The surface that this binder covers belongs to the divalent cation tolerance protein from Thermosporothrix, and it joins strand aromatics to a greasy helix patch and to loops rich in acidic and histidine residues. The structures described here, like every gain, loss or tie, are computational estimates, not measurements.

Target sequence: MTEETTGKSVINVVFTTDDEQEAWLISDELLNKRLISAVHVYSFRSRYWWKGELVSAQEWKVEAKTRVELYQEVEKRIKELHHYDTPEILAYPVERIHPRYKAWVEEETRQ
Starting binder: GPPMNEAYDGLSPEARELAPEVHRVLLRLKLAGIPLEDASPEQAAELSAAASRFRRQVRRDEAERAARQ

In silico complex, binder last:
């Protein structure tokens, strides 16, 4: 049970965009292809240094659950659809996960 | 995060706000599996309108930049 209960096979993939419609269009594509099981989309304000200036922006963050082995396909699809050449795409391993939730993620992302 | 796109290099903030409108139309066609040449009249009109707004803003920015130099 240690391998199945640790959640190491599940990741939380995060990407951001400055366009809310893009966030949903990409998310829906990933869901429809069974590359992810769920998304959380929420708005946030950001501030960062860019080309020598301090920029404030309104952005949208997408968090999605999937299997670790699907990461490369998810990343590829986001890059193909995102309007940035270098979008922010990150993945975090899920350290601990309820076993029935893990099973649900795996079932909904069955290829 | 930073809008890392070479096509956006040199765009004013106003022009960058318009670029997503063009992308949304192209993205919807791509997701539908519709090549651009097969776009419906309504889709072509939407793309043309978004592209025209974008190009007009770019030309305005270029004229303003030239006037300041």

On the target, the strands offered Tyr48 and Trp50, the helices Gln21, Glu22, Leu25, Glu29, Glu80 and Leu81, and the loops Asp18, Asp19 and the run from His82 to Thr86. The binder's first five residues formed a loop beside Trp50 and that run. Its helix 1 placed Tyr8 against the target's His83 and Asp9 in a salt bridge with Lys51. Its helix 2 paired Arg24 with Asp19 and laid Leu27 and Leu31 over Leu25 and Leu81.

Each mutant was compared with the parent sequence, meaning the best design so far. Edits were carried forward only when the whole mutant was predicted to be better.

## Mutant 1: positions 27 and 31

With leucine 27 to serine and leucine 31 to isoleucine, both on helix 2, predicted binding came out stronger than for the parent sequence. Ser27 gave up leucine's contacts with the target's Glu22 and Leu25 but formed a side-chain hydrogen bond to the backbone of Leu81. Ile31 still covered Leu25, Glu29 and Leu81. The contacts alone don't explain the gain, and the edits were not separated. Both were kept.

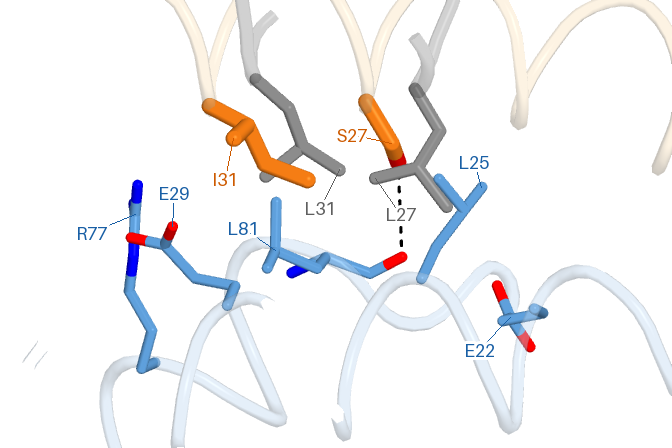
Leucine 27 to serine and leucine 31 to isoleucine, old side chains gray and new ones orange, with the target's Leu25, Glu29 and Leu81 among the residues in blue. Here and below, any dashes link polar atoms that lie close in one sampled model; some don't hold up in repeat predictions, and the text doesn't count them.

## Mutant 2: positions 1 and 24

When introduced into this binder, glycine 1 to leucine in the loop and arginine 24 to histidine on helix 2 were together predicted to impair binding. Gly1 had made backbone hydrogen bonds to the target's Tyr48 and Glu59, and Leu1 made only faint contact nearby. His24 still reached Asp19 and Gln21, but without the salt bridge to Asp19. Histidine usually carries less positive charge than arginine, which may have contributed.

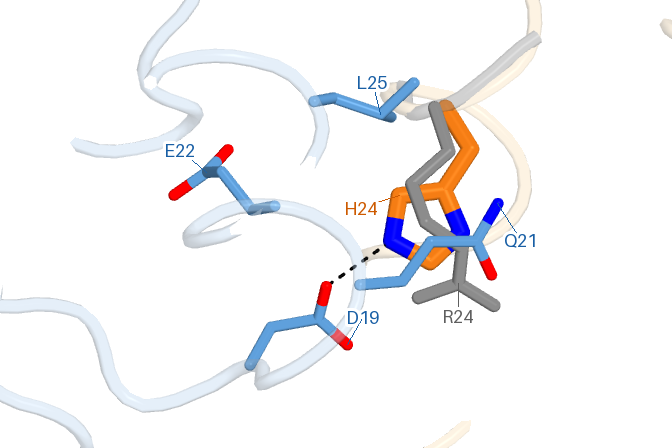
Arginine 24 to histidine beside the target's Asp19, Gln21, Glu22 and Leu25.

## Mutant 3: positions 2 and 31

With proline 2 to glycine and isoleucine 31 to lysine, the binder appeared in the model to hold the target far less tightly. Pro2 had rested on the target's Tyr48 and Trp50, and Ile31 on Leu25, Glu29 and Leu81. The prediction settled on no clear bound arrangement, so new contacts can't be read. A charged lysine probably suited the greasy Leu25 and Leu81 poorly, though the glycine edit came with it.

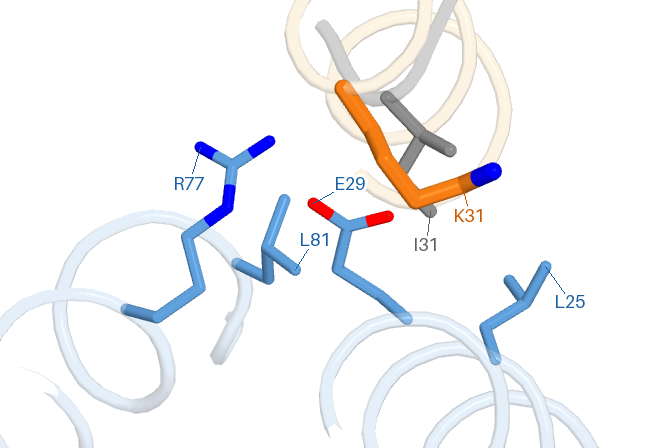
Isoleucine 31 to lysine, laid onto the earlier design's pose, near the target's Leu25, Glu29, Arg77 and Leu81.

## Mutant 4: positions 3 and 27

The mutant with proline 3 to glutamine and serine 27 to phenylalanine was predicted to bind far more weakly than the parent sequence. Before the change, loop residue Pro3 touched the target's Trp50 and Tyr84, while Ser27 bonded to the backbone of Leu81. Again no reliable arrangement emerged. Phenylalanine is much larger than serine and can't replace its side-chain hydrogen bond, a possible factor in a result the two edits share.

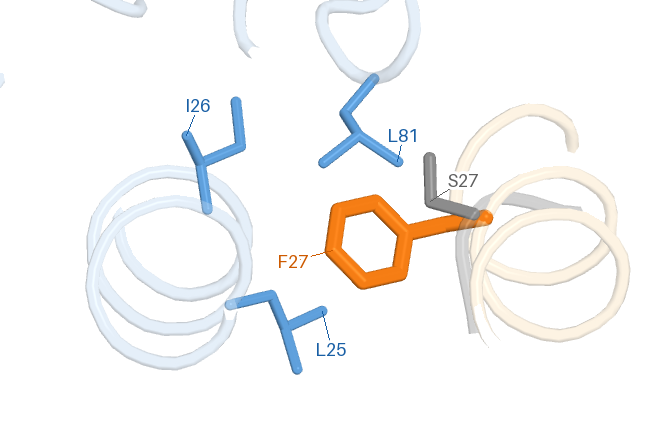
Serine 27 to phenylalanine near the target's Leu25, Ile26 and Leu81.

## Mutant 5: position 4

Against the target, the methionine 4 to glycine form was predicted to perform better than the parent sequence. In the loop, Met4 had covered the target's Trp50 and Thr86 and made backbone hydrogen bonds to Asp85 and Thr86. Gly4 kept only light contact, but neighboring Pro3 took over the backbone bonds to both residues and Asn5 gained contact with Tyr84. Glycine's small size may have let the loop settle this way. The edit was kept.

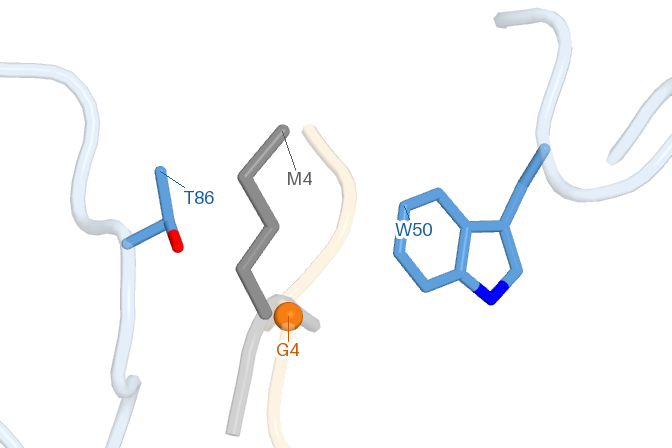
Methionine 4 to glycine beside the target's Trp50 and Thr86.

## Mutant 6: position 1

With glycine 1 to histidine, predicted binding came out weaker than for the parent sequence. His1 added contacts with the target's Thr16, Tyr84 and Glu88 and preserved the backbone bonds to Tyr48 and Glu59. Farther along the loop, however, Pro3 lost its backbone bonds to Asp85 and Thr86, and Asn5 lost its bond to the backbone of Asp85. The bulkier end residue may have disturbed the loop, at a cost its own contacts did not repay.

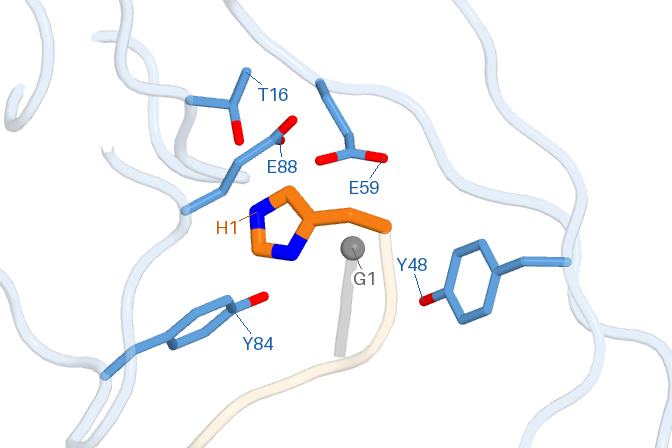
Glycine 1 to histidine among the target's Thr16, Tyr48, Glu59, Tyr84 and Glu88.

## Mutant 7: positions 4, 8, 30 and 31

When introduced together, glycine 4 to glutamate, tyrosine 8 to histidine, lysine 30 to arginine and isoleucine 31 to valine were predicted to impair binding severely. Glu4 touched the target's Trp50, but Pro3 lost its backbone bonds to Asp85 and Thr86. His8 lost Tyr8's hydrogen bond to His83. Arg30 reproduced the lysine's contacts, while Val31 no longer reached Leu25, plausibly because it is smaller. The four effects can't be divided.

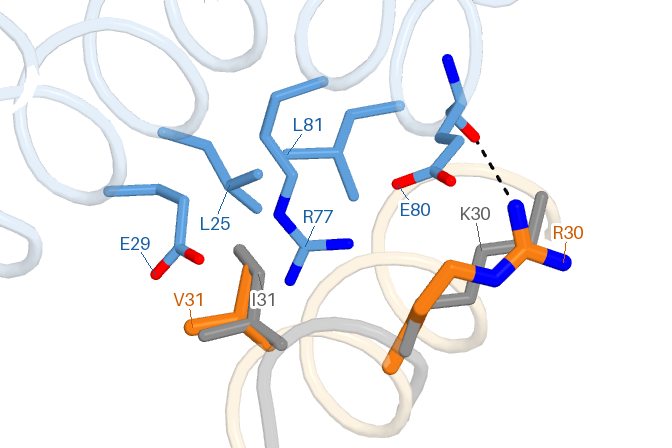
Lysine 30 to arginine and isoleucine 31 to valine near the target's Leu25, Glu29, Arg77, Glu80 and Leu81.

## Mutant 8: positions 5 and 27

With asparagine 5 to alanine and serine 27 to leucine, the binder appeared, by prediction, to bind the target much less tightly. In the loop, Asn5 had bonded to the backbone of the target's His83 and Asp85 and touched Tyr84; Ala5 had no lasting contact. Leu27 recovered the contacts with Glu22, Leu25 and Leu81 seen in the starting design. Alanine's side chain can't hydrogen bond, a likely part of the loss, but the edits were not tested apart.

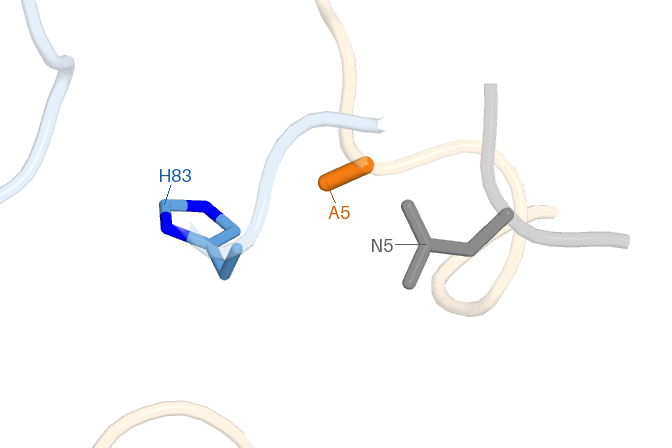
Asparagine 5 to alanine near the target's His83, with the old binder laid onto the new pose.

## Mutant 9: position 31

The isoleucine 31 to phenylalanine mutant was predicted to bind far more weakly than the parent sequence. This was a single edit on helix 2, where Ile31 had lain against the target's Leu25, Glu29 and Leu81. No trustworthy bound arrangement came out of the model. Phenylalanine is also greasy, so its larger size is the likelier problem.

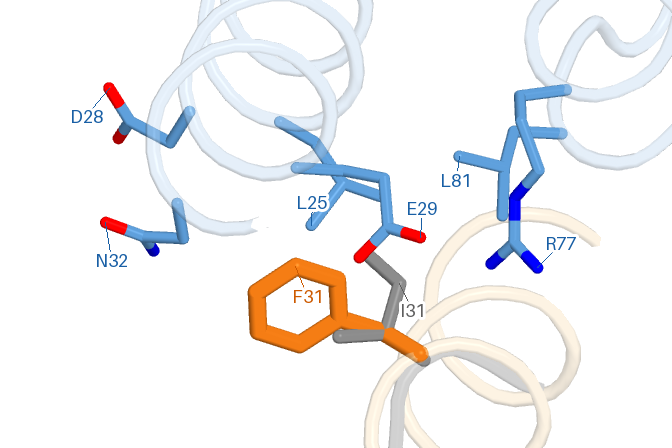
Isoleucine 31 to phenylalanine near the target's Leu25, Asp28, Glu29, Asn32, Arg77 and Leu81.

## Mutant 10: position 30

Against the target, the lysine 30 to tyrosine form was predicted to perform far worse than the parent sequence. On helix 2, Lys30 had bonded to the backbone of the target's Glu80 and lain along Leu81. Tyr30 touched both residues and bonded to Glu80, and the binder's His23 even gained bonds to the backbone of Leu81 and His82. The contact list therefore doesn't account for the drop, though losing a positive charge beside acidic Glu80 may have mattered.

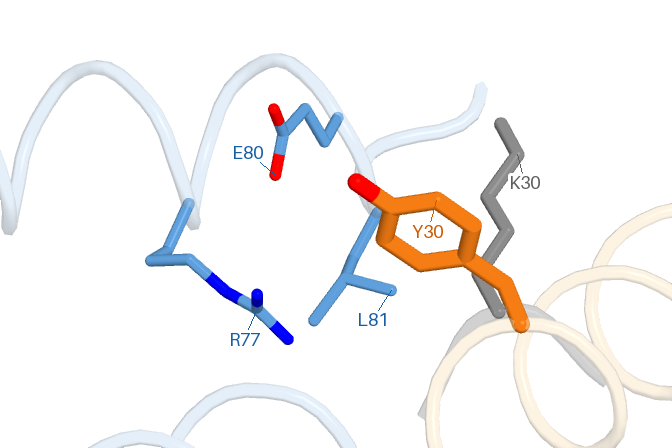
Lysine 30 to tyrosine beside the target's Arg77, Glu80 and Leu81.

## Mutant 11: positions 8 and 30

With tyrosine 8 to phenylalanine and lysine 30 to alanine, predicted binding came out weaker than for the parent sequence. Phe8, on helix 1, stayed against the target's His83 but lost the hydrogen bond, as expected without tyrosine's hydroxyl. Ala30 lost the bond to the backbone of Glu80 and only grazed Arg77 and Leu81. Either loss could have contributed.

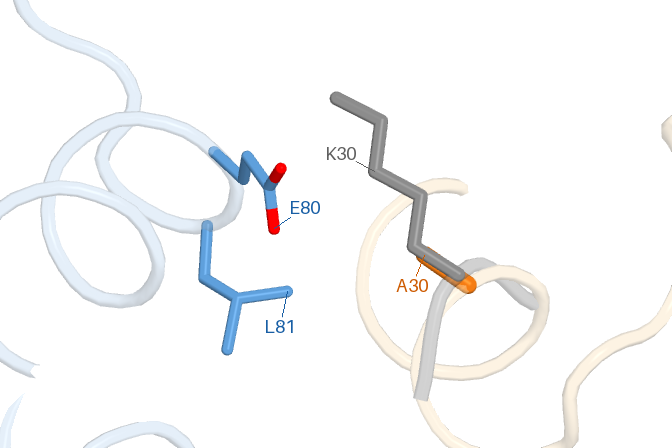
Lysine 30 to alanine near the target's Glu80 and Leu81.

## Mutant 12: positions 8 and 31

When introduced into this binder, tyrosine 8 to arginine and isoleucine 31 to glutamate were together predicted to impair binding severely. The parent's Tyr8 had touched and bonded to the target's His83, and Ile31 had covered Leu25, Glu29 and Leu81. No dependable arrangement was found for the mutant. Glutamate would put a negative charge near Glu29 and the greasy leucines, a probable mismatch, but arginine 8 was not tested separately.

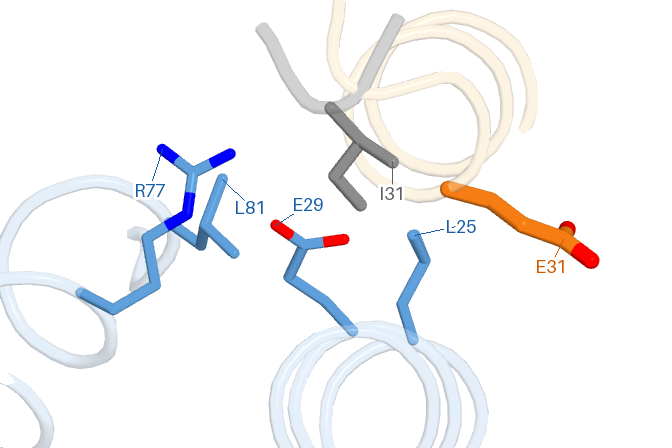
Isoleucine 31 to glutamate, laid onto the earlier design's pose, near the target's Leu25, Glu29, Arg77 and Leu81.

## Mutant 13: positions 3, 4, 23 and 30

With proline 3 to tyrosine, glycine 4 to threonine, histidine 23 to leucine and lysine 30 to histidine, the binder appeared in the model to bind the target far less tightly. The parent had used Pro3 against Tyr84, His23 against His83, and Lys30 at Glu80 and Leu81. The mutant's placement was too uncertain to interpret, and no single edit can be blamed.

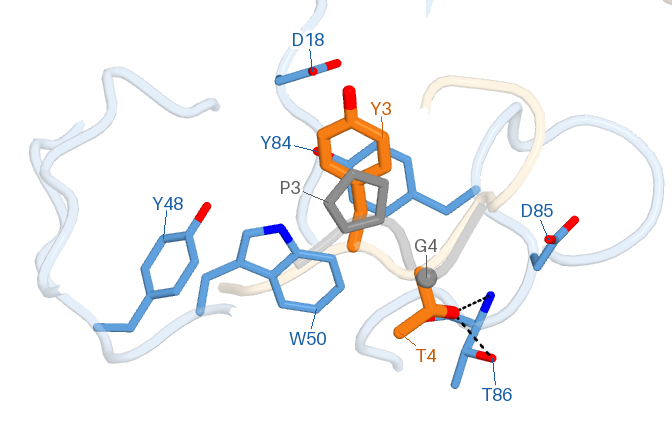
Proline 3 to tyrosine and glycine 4 to threonine near the target's Asp18, Tyr48, Trp50, Tyr84, Asp85 and Thr86.

## Mutant 14: position 20

The proline 20 to leucine mutant and the parent sequence were predicted to bind about equally well. At helix 2, Leu20 touched the same target residues as Pro20, Asp19 and His83. The binder's His23 gained hydrogen bonds to Glu22 and to the backbone of Leu81 and His83, while Pro3, Asn5 and Tyr8 each lost one. These changes may have offset one another. The edit was not carried forward.

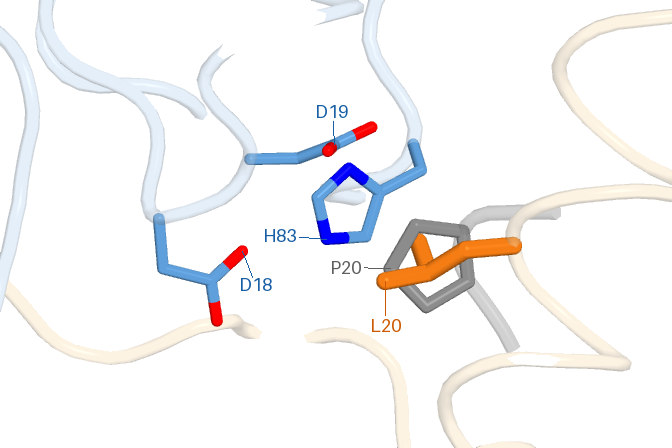
Proline 20 to leucine beside the target's Asp18, Asp19 and His83.

## Mutant 15: positions 3, 6, 8 and 16

Against the target, the form with proline 3 to lysine, glutamate 6 to leucine, tyrosine 8 to phenylalanine and arginine 16 to tyrosine was predicted to perform far worse than the parent sequence. Lys3 formed a salt bridge with the target's Asp18, but Tyr16 lost the one Arg16 had made there. Phe8 kept contact with His83 without the hydrogen bond, and Leu6 made only slight contacts. Moving a positive charge to the loop evidently didn't rescue the set; the individual effects remain unknown.

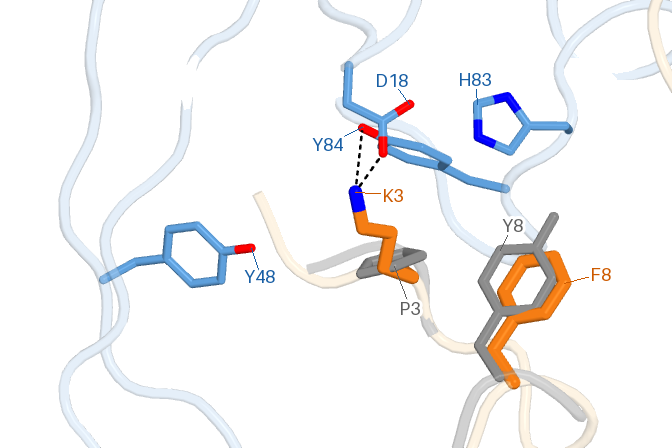
Proline 3 to lysine and tyrosine 8 to phenylalanine near the target's Asp18, Tyr48, His83 and Tyr84.

## Mutant 16: position 2

With proline 2 to leucine, predicted binding came out weaker than for the parent sequence. Leu2 stayed on the target's Trp50 but left Tyr48. Next to it, Pro3 shifted to Trp50, losing Tyr84 and its backbone bonds to Asp85 and Thr86. Since leucine is greasy too, the loss probably came from the disturbed loop rather than from polarity.

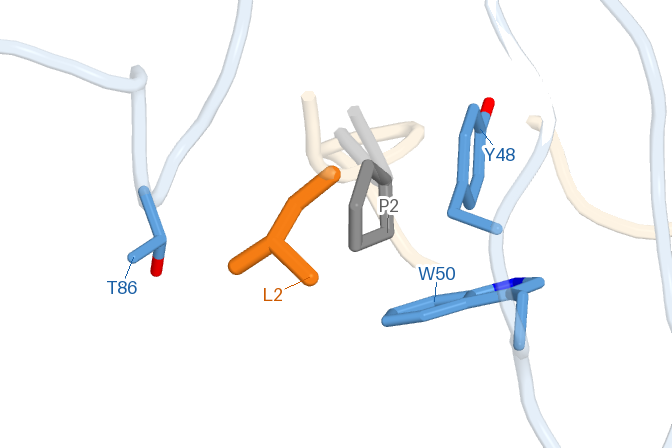
Proline 2 to leucine near the target's Tyr48, Trp50 and Thr86.

## Mutant 17: positions 6, 8, 9 and 24

When introduced together, glutamate 6 to threonine, tyrosine 8 to alanine, aspartate 9 to glycine and arginine 24 to glutamate were predicted to impair binding severely. They removed Tyr8's contact with the target's His83, Asp9's salt bridge with Lys51 and Arg24's with Asp19. No clear bound arrangement remained. Glu24 would face Asp19 with like charge, a likely penalty, though one of several possible causes.

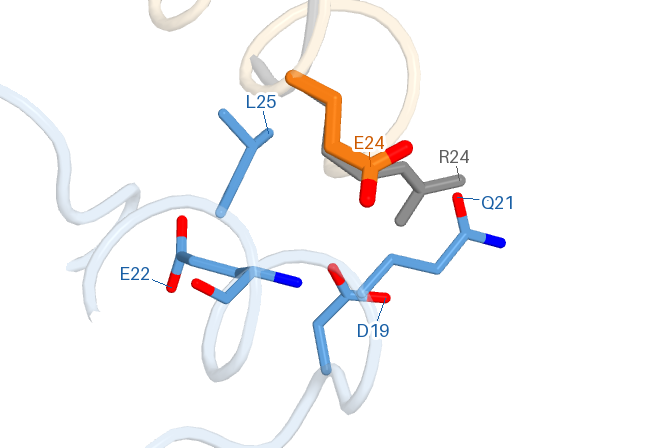
Arginine 24 to glutamate, laid onto the earlier design's pose, near the target's Asp19, Gln21, Glu22 and Leu25.

## Mutant 18: positions 3, 9, 20 and 25

With proline 3 to valine, aspartate 9 to leucine, proline 20 to lysine and valine 25 to proline, the binder appeared, by prediction, to bind the target more tightly than the parent sequence. Leu9 exchanged the salt bridge with Lys51 for contact with Trp50. Lys20 touched Asp18 and Asp19 and bonded to the backbone of Asp18, where its positive charge probably suited the acidic pair. Val3 made only light contact with Thr86, and Pro25 none that lasted. Gly1 lost its backbone bonds, while Asn5 gained one to the backbone of Thr86. The four edits were kept together, so none earns sole credit.

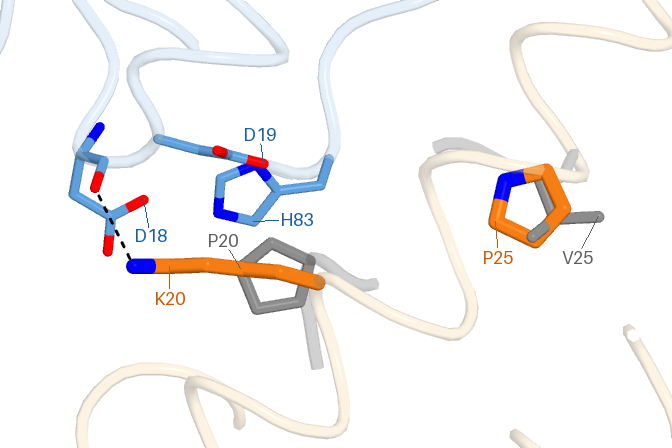
Proline 20 to lysine and valine 25 to proline near the target's Asp18, Asp19 and His83.

## Final sequence

Mutant 18 was the overall best, predicted to bind far better than the starting design, with a confidently modelled interface.

Final binder: GPVGNEAYLGLSPEARELAKEVHRPLSRLKIAGIPLEDASPEQAAELSAAASRFRRQVRRDEAERAARQ

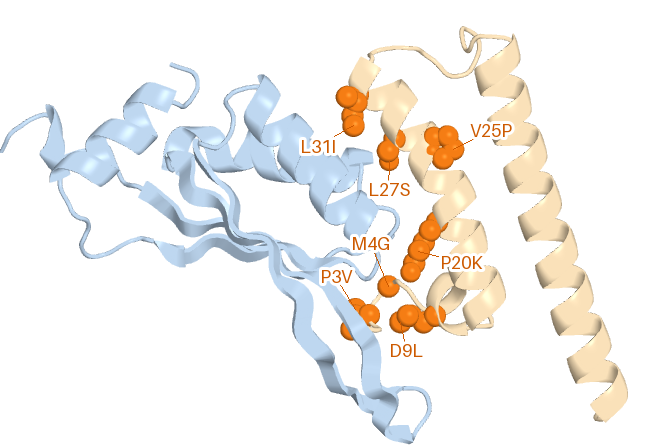
The whole final complex, target pale blue and binder pale orange, with side chains that differ from the start as orange spheres.

## What this target wants from a binder

The predictions favored a medium-sized, branched greasy residue at binder position 31, over the target's Leu25 and Leu81. Isoleucine served there; phenylalanine alone was far worse, and lysine, glutamate and valine appeared only in losing combinations. Beside it, they favored small, polar serine at 27 and lysine at 30. Tyrosine at 30 failed alone, while arginine, alanine and histidine failed in company.

Near the acidic Asp18 and Asp19, positive charge looked suitable: arginine at 24, and lysine at 20 as part of the last set. Leucine at 20 was neutral. Tyr8, His23 and Asn5 are best retained around His83 and its neighbors, although their replacements were never tested alone.

In the loop, the predictions favored glycine at 1 and 4 and proline at 2. Histidine at 1 and leucine at 2 each weakened predicted binding alone, so added bulk there is best avoided. Valine at 3 and leucine at 9, facing Thr86 and Trp50, are promising but unproven individually.